# Side-chain substitutions in a minibinder against bleomycin resistance protein

The starting design was a 63-residue, three-helix minibinder modelled against a bacterial bleomycin resistance protein.

Target sequence: MRENALVPELAVIDWRTSRTFYRDLIGFEIAYERPEEGFSFLTLGDAQLMIDQIGIGRTFKVEGAPVERPFGRGLNMQIRVADVSVILDRLAAASVALYLPLEEKWYRRDDHEVGNRQFVVADPDGYLLRLFEDLGERRGPIKTFDGAGQLPG

Starting design: SAELLAEAERVIRVTKDYMKRRQAGIGRFLTKLQIEESPDNPDLHAMLKEVTAEVEREKAARQ

In silico complex, binder last:
Amino acid sequence: MRENALVPELAVIDWRTSRTFYRDLIGFEIAYERPEEGFSFLTLGDAQLMIDQIGIGRTFKVEGAPVERPFGRGLNMQIRVADVSVILDRLAAASVALYLPLEEKWYRRDDHEVGNRQFVVADPDGYLLRLFEDLGERRGPIKTFDGAGQLPG
Amino acid sequence: SAELLAEAERVIRVTKDYMKRRQAGIGRFLTKLQIEESPDNPDLHAMLKEVTAEVEREKAARQ
């Protein structure tokens, strides 16, 4: 397996709980792990992330700051998936509430829009996962150049 | 086995914590999985009953 250039490492309170959440509810695979360190390297398609239990090995934190949930404040991790409905069904069956309900959202990118069918769920420690299906592109509103508005076809 | 008893105790402890944090669904899921490994553990079944009631209370509170 080739590691991505960027791989988040999430500090977690209880490695077994996070491991179960990511594997059994979200659908990540365990690429490898070191149970004696409370560490797993997780993959879902091209997405890669690590979970690492606080207090077993090295913990990266601001000195003197309390380690309190929710973690990852201000961060959300956008993760492309093949099918959000499969994940939503598992979360609903487990009665896990969503942070943001399923929506279709189109974002401007240059002269077009890119679409996401997406939802947000908080993991056991409060890290926000924004899971989405890529809906592709569509042309944005036609810009007026010399007073002309529309192009045919 | 001693490992299964220790894991059941951990699952009960973390399930109680998730109930306090309004994430009872996560706790219920963990408890159900642990029952598959330890189907005769009465503390897990008691926990499942308690956390299931809490899931319903959380749903009711969410409008």

Every structure and binding outcome described here was computed rather than measured.

Binder helix 1 formed salt bridges from Glu7, Arg10 and Asp17 to target Arg16, Asp14 and Arg69, respectively, while its Tyr18 lay against target Thr17 and Pro124. In helix 2, Ile26, Phe29 and Leu30 covered a surface including target Thr20, Phe21 and Leu25. Helix 3 rested Val55 and Arg62 against target Ser95 and Ala97.

Each variant was made from, and compared with, the best binder so far, called the reference. Only improvements were carried forward.

## 1. Thr31→Val

Thr31→Val rendered the binder more potent in predicted binding, and the variant became the reference. Neither side chain had a stable target contact, and binder Val55 loosened against target Ser95. The contacts did not explain the gain.

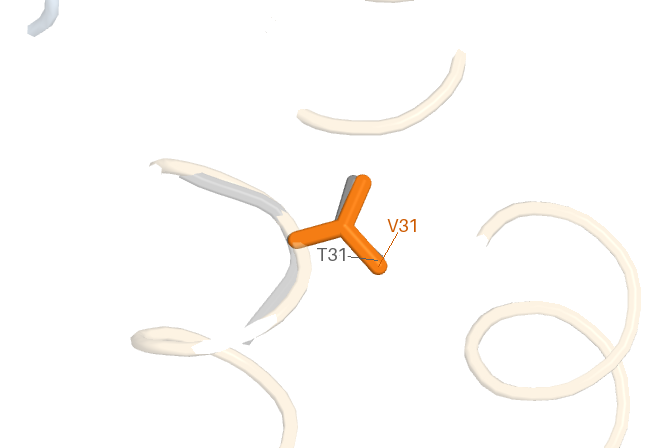
Thr31→Val is shown with the old side chain gray and the new one orange; target residues, blue in other close-ups, are too distant to appear. Throughout, dashed lines are the polar contacts of just the one model drawn; the text follows the consensus of the predictions, so the two can differ.

## 2. Val14→Arg

Val14→Arg was predicted to be strongly unfavorable. Valine had grazed target Asp14 and Thr17, whereas the variant could not be placed reliably. Although arginine can pair with aspartate, it probably lacked room here.

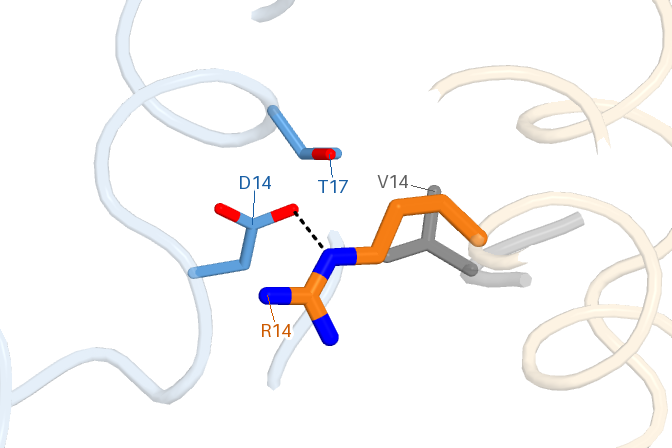
Val14→Arg is shown with target Asp14 and Thr17.

## 3. Val55→Ser

The binder with Val55→Ser fell far below the reference in predicted binding. Both side chains only brushed target Ser95, leaving the loss unexplained by contacts. Valine may have supported the binder's own fold.

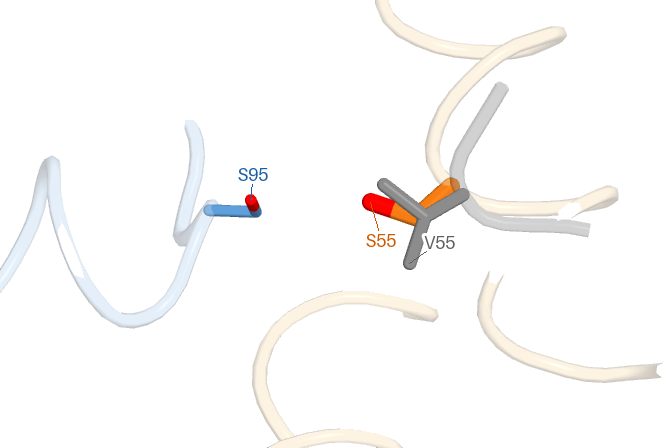
Val55→Ser is shown with target Ser95.

## 4. Arg10→Glu and Val14→Met

Arg10→Glu with Val14→Met made predicted binding much weaker. Arg10 had paired with target Asp14 and lain against Arg16, while Val14 skimmed Asp14 and Thr17. The variant had no dependable pose. Repulsion between glutamate and Asp14, crowding by methionine, or both could have been responsible.

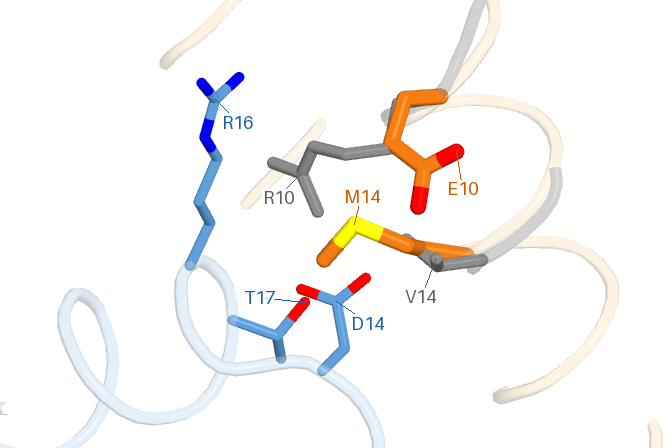
Arg10→Glu and Val14→Met are overlaid on the earlier pose beside target Asp14, Arg16 and Thr17.

## 5. Leu33→Tyr

Leu33→Tyr was highly unfavorable for modelled binding. Leucine had lightly touched target Thr20 and Asp24, and with tyrosine the binder's placement became uncertain. The larger, rigid ring may not have fitted this edge of the interface.

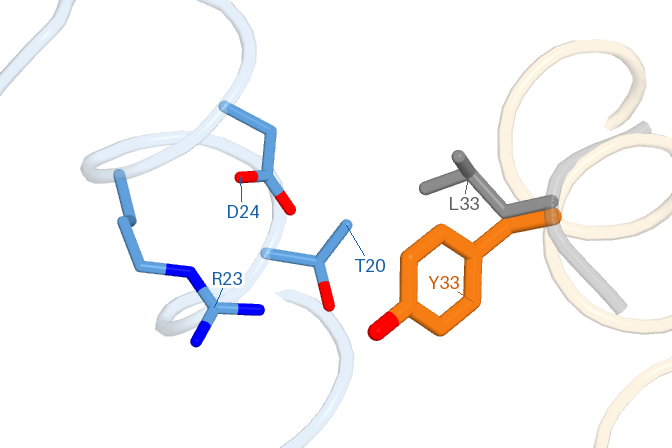
Leu33→Tyr is shown with target Thr20, Arg23 and Asp24.

## 6. Asp17→Trp and Gly25→Gln

The variant carrying Asp17→Trp and Gly25→Gln was predicted to trail the reference badly. No reliable pose remained. Tryptophan removed the charge that had paired with target Arg69, while glutamine added bulk where glycine had approached target Ala94, Ser95 and Val96. Either might have disrupted the fit.

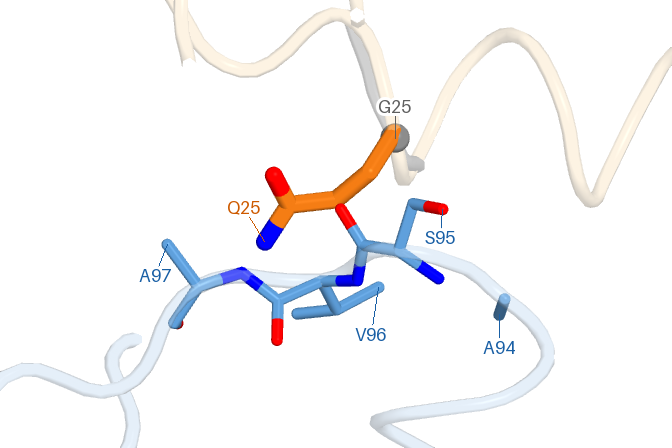
Gly25→Gln is overlaid on the earlier pose beside target Ala94, Ser95, Val96 and Ala97.

## 7. Val55→Arg

Val55→Arg greatly reduced predicted potency. Valine had made only glancing contact with target Ser95, yet the variant could not be positioned confidently. Together with the serine result, this suggested a preference for a compact, nonpolar side chain.

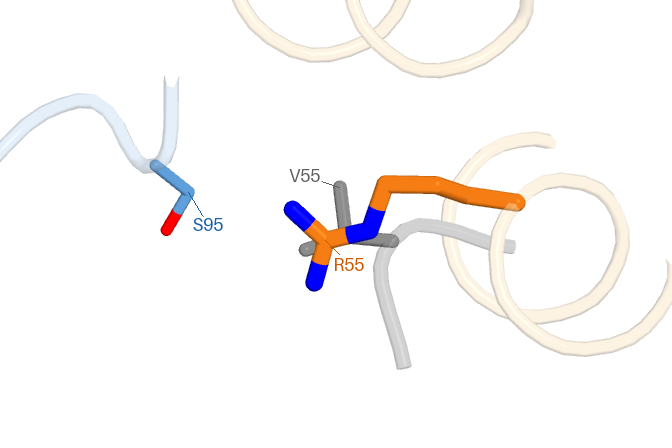
Val55→Arg is shown with target Ser95.

## 8. Glu7→Arg

Glu7→Arg was computed to be very unfavorable. The salt bridge to target Arg16 disappeared, and the new arginine found no lasting partner. Charge reversal probably replaced attraction with repulsion.

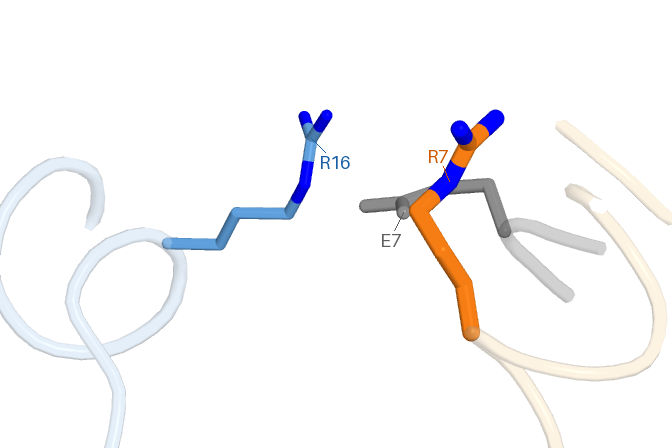
Glu7→Arg is shown with target Arg16.

## 9. Arg10→Tyr and Arg28→Trp

With Arg10→Tyr and Arg28→Trp, the binder greatly underperformed the reference in the predictions. Arg10 had formed a salt bridge with target Asp14, and Arg28 a hydrogen bond with target Ser95. The variant lacked a trustworthy pose. The aromatic rings presumably replaced these polar contacts poorly, though their effects could not be separated.

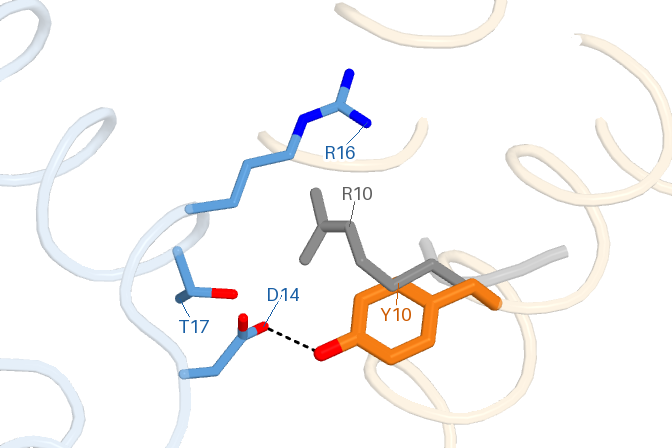
Arg10→Tyr is shown with target Asp14, Arg16 and Thr17.

## 10. Gln23→Ser and Leu30→Glu

Gln23→Ser with Leu30→Glu left expected binding far weaker. Gln23, in a binder loop, had hydrogen-bonded to the backbone of target Asp123, and Leu30 had covered target Thr17 and Thr20. The variant's placement was unresolved. Serine may have been too short, or glutamate too costly to bury.

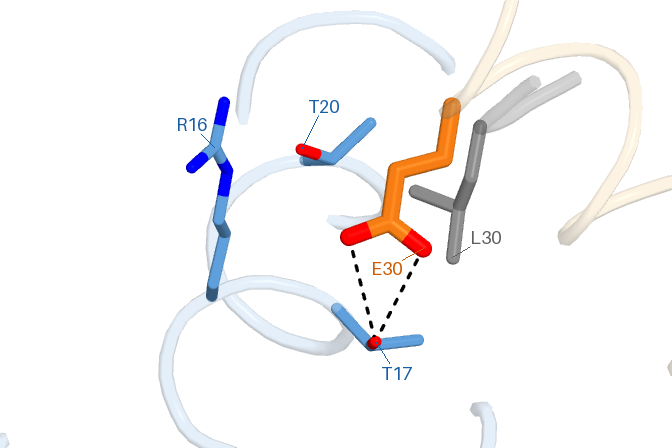
Leu30→Glu is shown with target Arg16, Thr17 and Thr20.

## 11. Glu7→Gln

Glu7→Gln had a strongly unfavorable predicted effect. The salt bridge with target Arg16 dwindled to a faint contact. Because glutamine resembles glutamate in size but is neutral, both substitutions at this position pointed to a need for the negative charge itself.

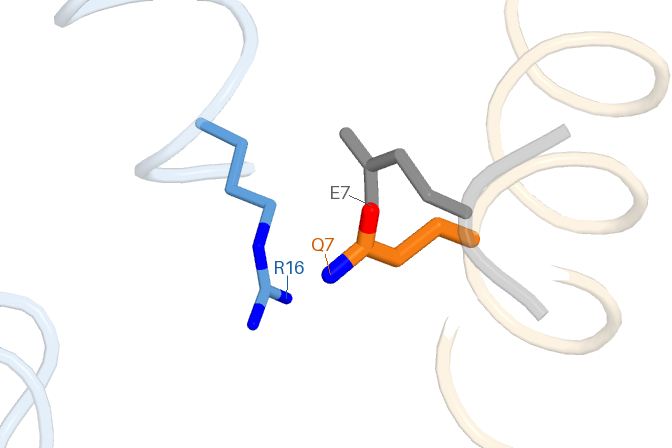
Glu7→Gln is shown with target Arg16.

## 12. Ile12→Val and Lys20→Glu

The binder with Ile12→Val and Lys20→Glu was predicted to outbind the reference, and replaced it. Neither position engaged the target consistently before or after. Altered internal packing or overall charge might have helped, but neither substitution could be credited alone.

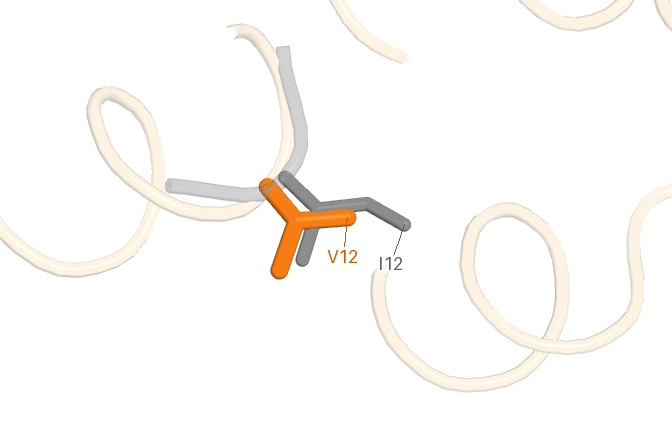
Ile12→Val is shown with no target residue near enough to draw.

## 13. Tyr18→Leu

Tyr18→Leu rendered the binder far more potent in the predictions and was carried forward. Leucine kept tyrosine's packing against target Pro124 but gave up Thr17. Binder Val14 now settled against target Asp14 and Thr17, and binder Arg21 hydrogen-bonded to the Pro124 backbone. The smaller side chain apparently let helix 1 sit more snugly.

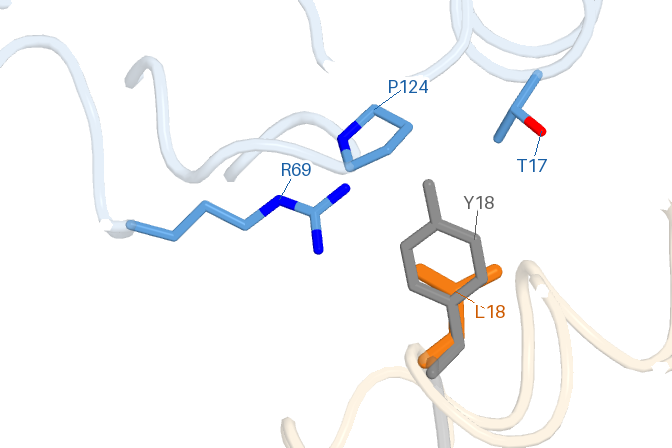
Tyr18→Leu is shown with target Thr17, Arg69 and Pro124.

## 14. Asp17→Tyr

Asp17→Tyr was unfavorable for predicted binding. Packing and a hydrogen bond replaced the salt bridge with target Arg69. Binder Arg21 no longer lay close to the like charge of Arg69, but lost its hydrogen bond to target Pro124. The neutral contacts seemed an inadequate substitute for charge pairing.

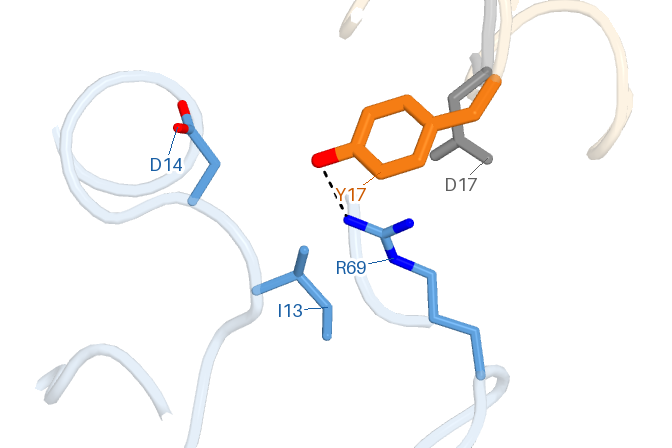
Asp17→Tyr is shown with target Ile13, Asp14 and Arg69.

## 15. Arg10→Lys and Arg21→Leu

The variant with Arg10→Lys and Arg21→Leu underperformed the reference in computed binding. Lysine kept the salt bridge to target Asp14 but lacked arginine's packing against Asp14 and Arg16 and its hydrogen bond to Thr17. Leucine still lay against target Arg69 but could not hydrogen-bond to Pro124. Losses at either position could have mattered.

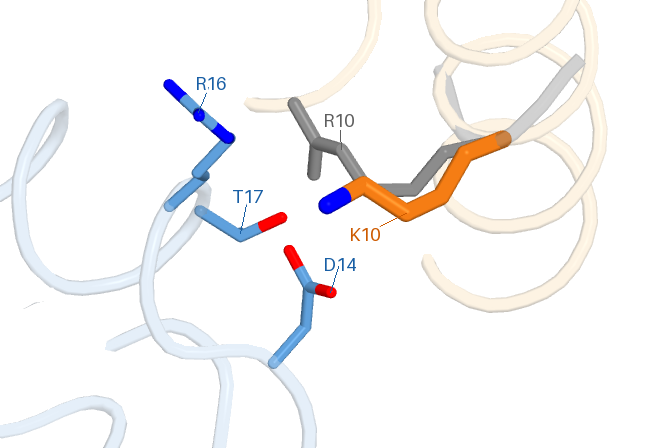
Arg10→Lys is shown with target Asp14, Arg16 and Thr17.

## 16. Gln23→Phe and Arg28→Tyr

Gln23→Phe with Arg28→Tyr sharply lowered predicted potency. Phenylalanine exchanged the hydrogen bond to target Asp123 for packing against Pro124, and tyrosine lost the bond to target Ser95. Binder Leu18 gained contact with target Thr17, but binder Arg10 and Val14 lost contacts in that region. The new packing probably could not offset these losses.

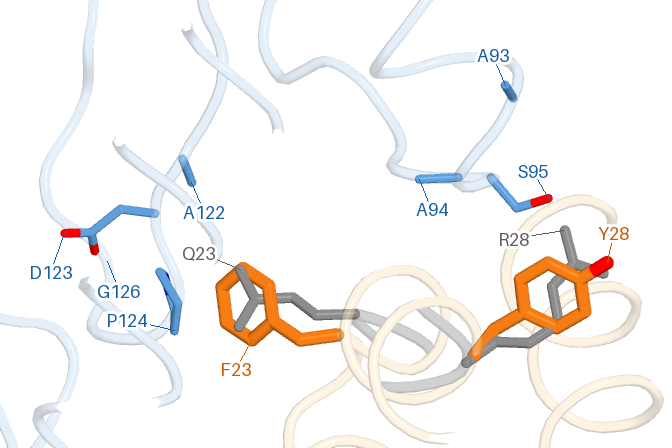
Gln23→Phe and Arg28→Tyr are shown with target residues including Ser95, Asp123 and Pro124.

## 17. Phe29→Met

Phe29→Met was predicted to be unfavorable. The ring had spanned target Thr20, Asp24, Leu25 and Ala94, whereas methionine reached only Thr20 and Leu25. Binder Glu7 gained packing against target Arg16, but binder Leu18 and Ile26 lost theirs against target Pro124, and Arg10 lost its bond to target Thr17. The broad ring may have steadied the whole interface.

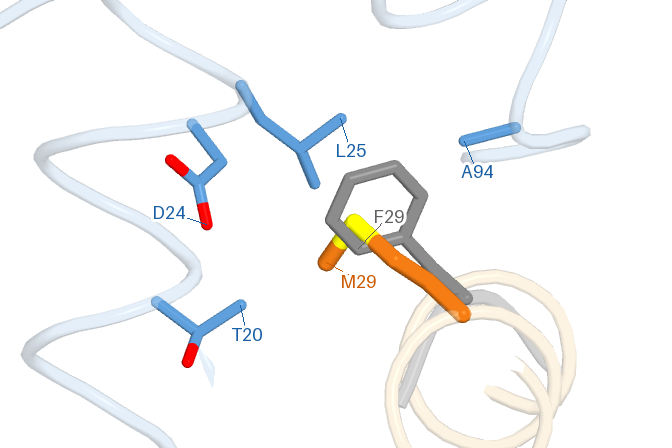
Phe29→Met is shown with target Thr20, Asp24, Leu25 and Ala94.

## 18. Phe29→Glu

The binder with Phe29→Glu fell far short of the reference in modelled binding. Glutamate merely grazed target Thr20 and Leu25. Binder Arg10 lost its packing, while binder Leu30 and Gln34 reached target Arg16 and binder Arg28 bonded to the backbone of target Ala93. A negative charge probably suited this partly nonpolar patch beside target Asp24 even less than methionine did.

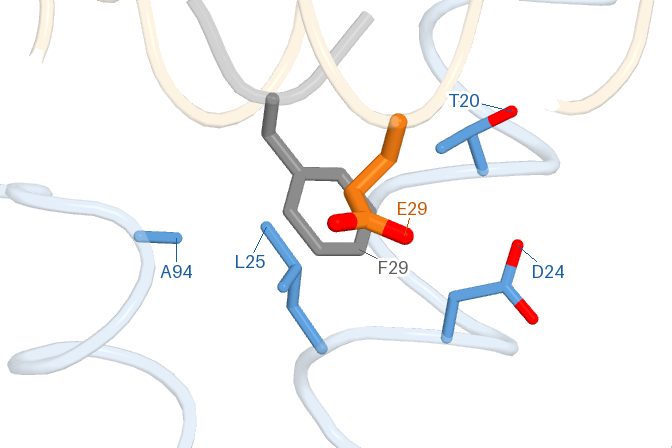
Phe29→Glu is shown with target Thr20, Asp24, Leu25 and Ala94.

## 19. Asp17→Gln and Gly25→Lys

Asp17→Gln with Gly25→Lys made predicted binding much weaker. The variant had no reliable placement. As in variant 6, the charge facing target Arg69 was removed and a long side chain added beside target Ala94, Ser95 and Val96. Lost attraction and crowding both remained plausible causes.

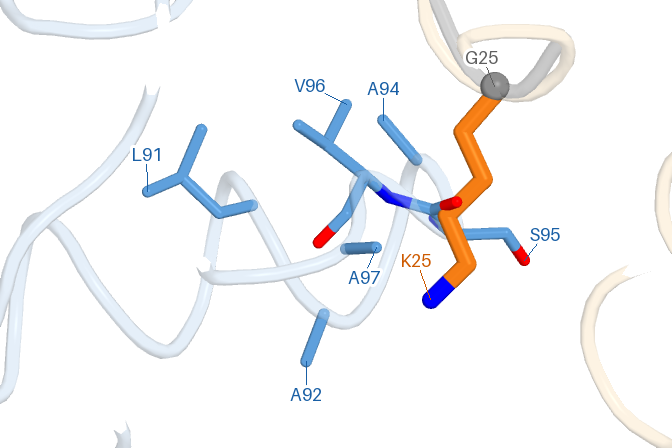
Gly25→Lys is overlaid on the earlier pose beside target residues including Ala94, Ser95 and Val96.

## The final design and what the predictions favored

Variant 13 was the best design, with far better predicted binding than the start. It carried Ile12→Val, Tyr18→Leu, Lys20→Glu and Thr31→Val, and its interface was modelled with confidence.

Final design: SAELLAEAERVVRVTKDLMERRQAGIGRFLVKLQIEESPDNPDLHAMLKEVTAEVEREKAARQ

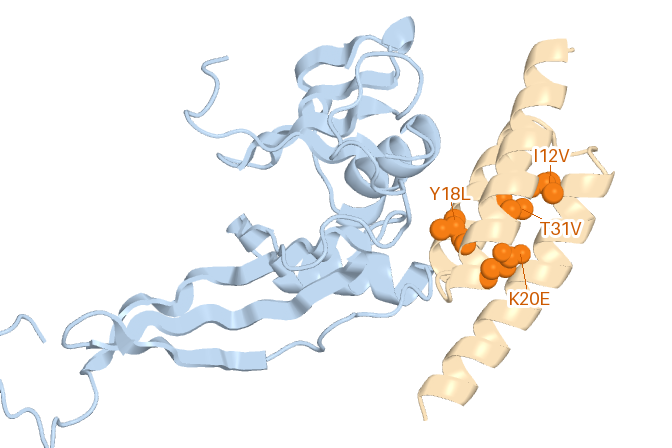
The final complex is shown with the target pale blue, the binder pale orange and side chains that differ from the start as orange spheres.

Along helix 1, the predictions favored complementary charges: acidic side chains at binder positions 7 and 17 facing target Arg16 and Arg69, and probably arginine at 10 facing target Asp14. Compact nonpolar residues suited positions 14 and 18, near target Thr17 and Pro124. On helix 2, the predictions preferred the broad ring of Phe29, flanked by nonpolar Ile26 and Leu30, although Ile26 was never varied. Hydrogen bonds from binder Arg21, Gln23 and Arg28 and the small size of Gly25 also appeared worth keeping, but these residues, like Arg10 and Leu30, were changed only in pairs.

The predictions disfavored removing the acidic partners of the target's arginines, placing charge at binder position 29, making position 55 polar, and adding bulk at 14 or 33, where light contact did not appear to mean spare room.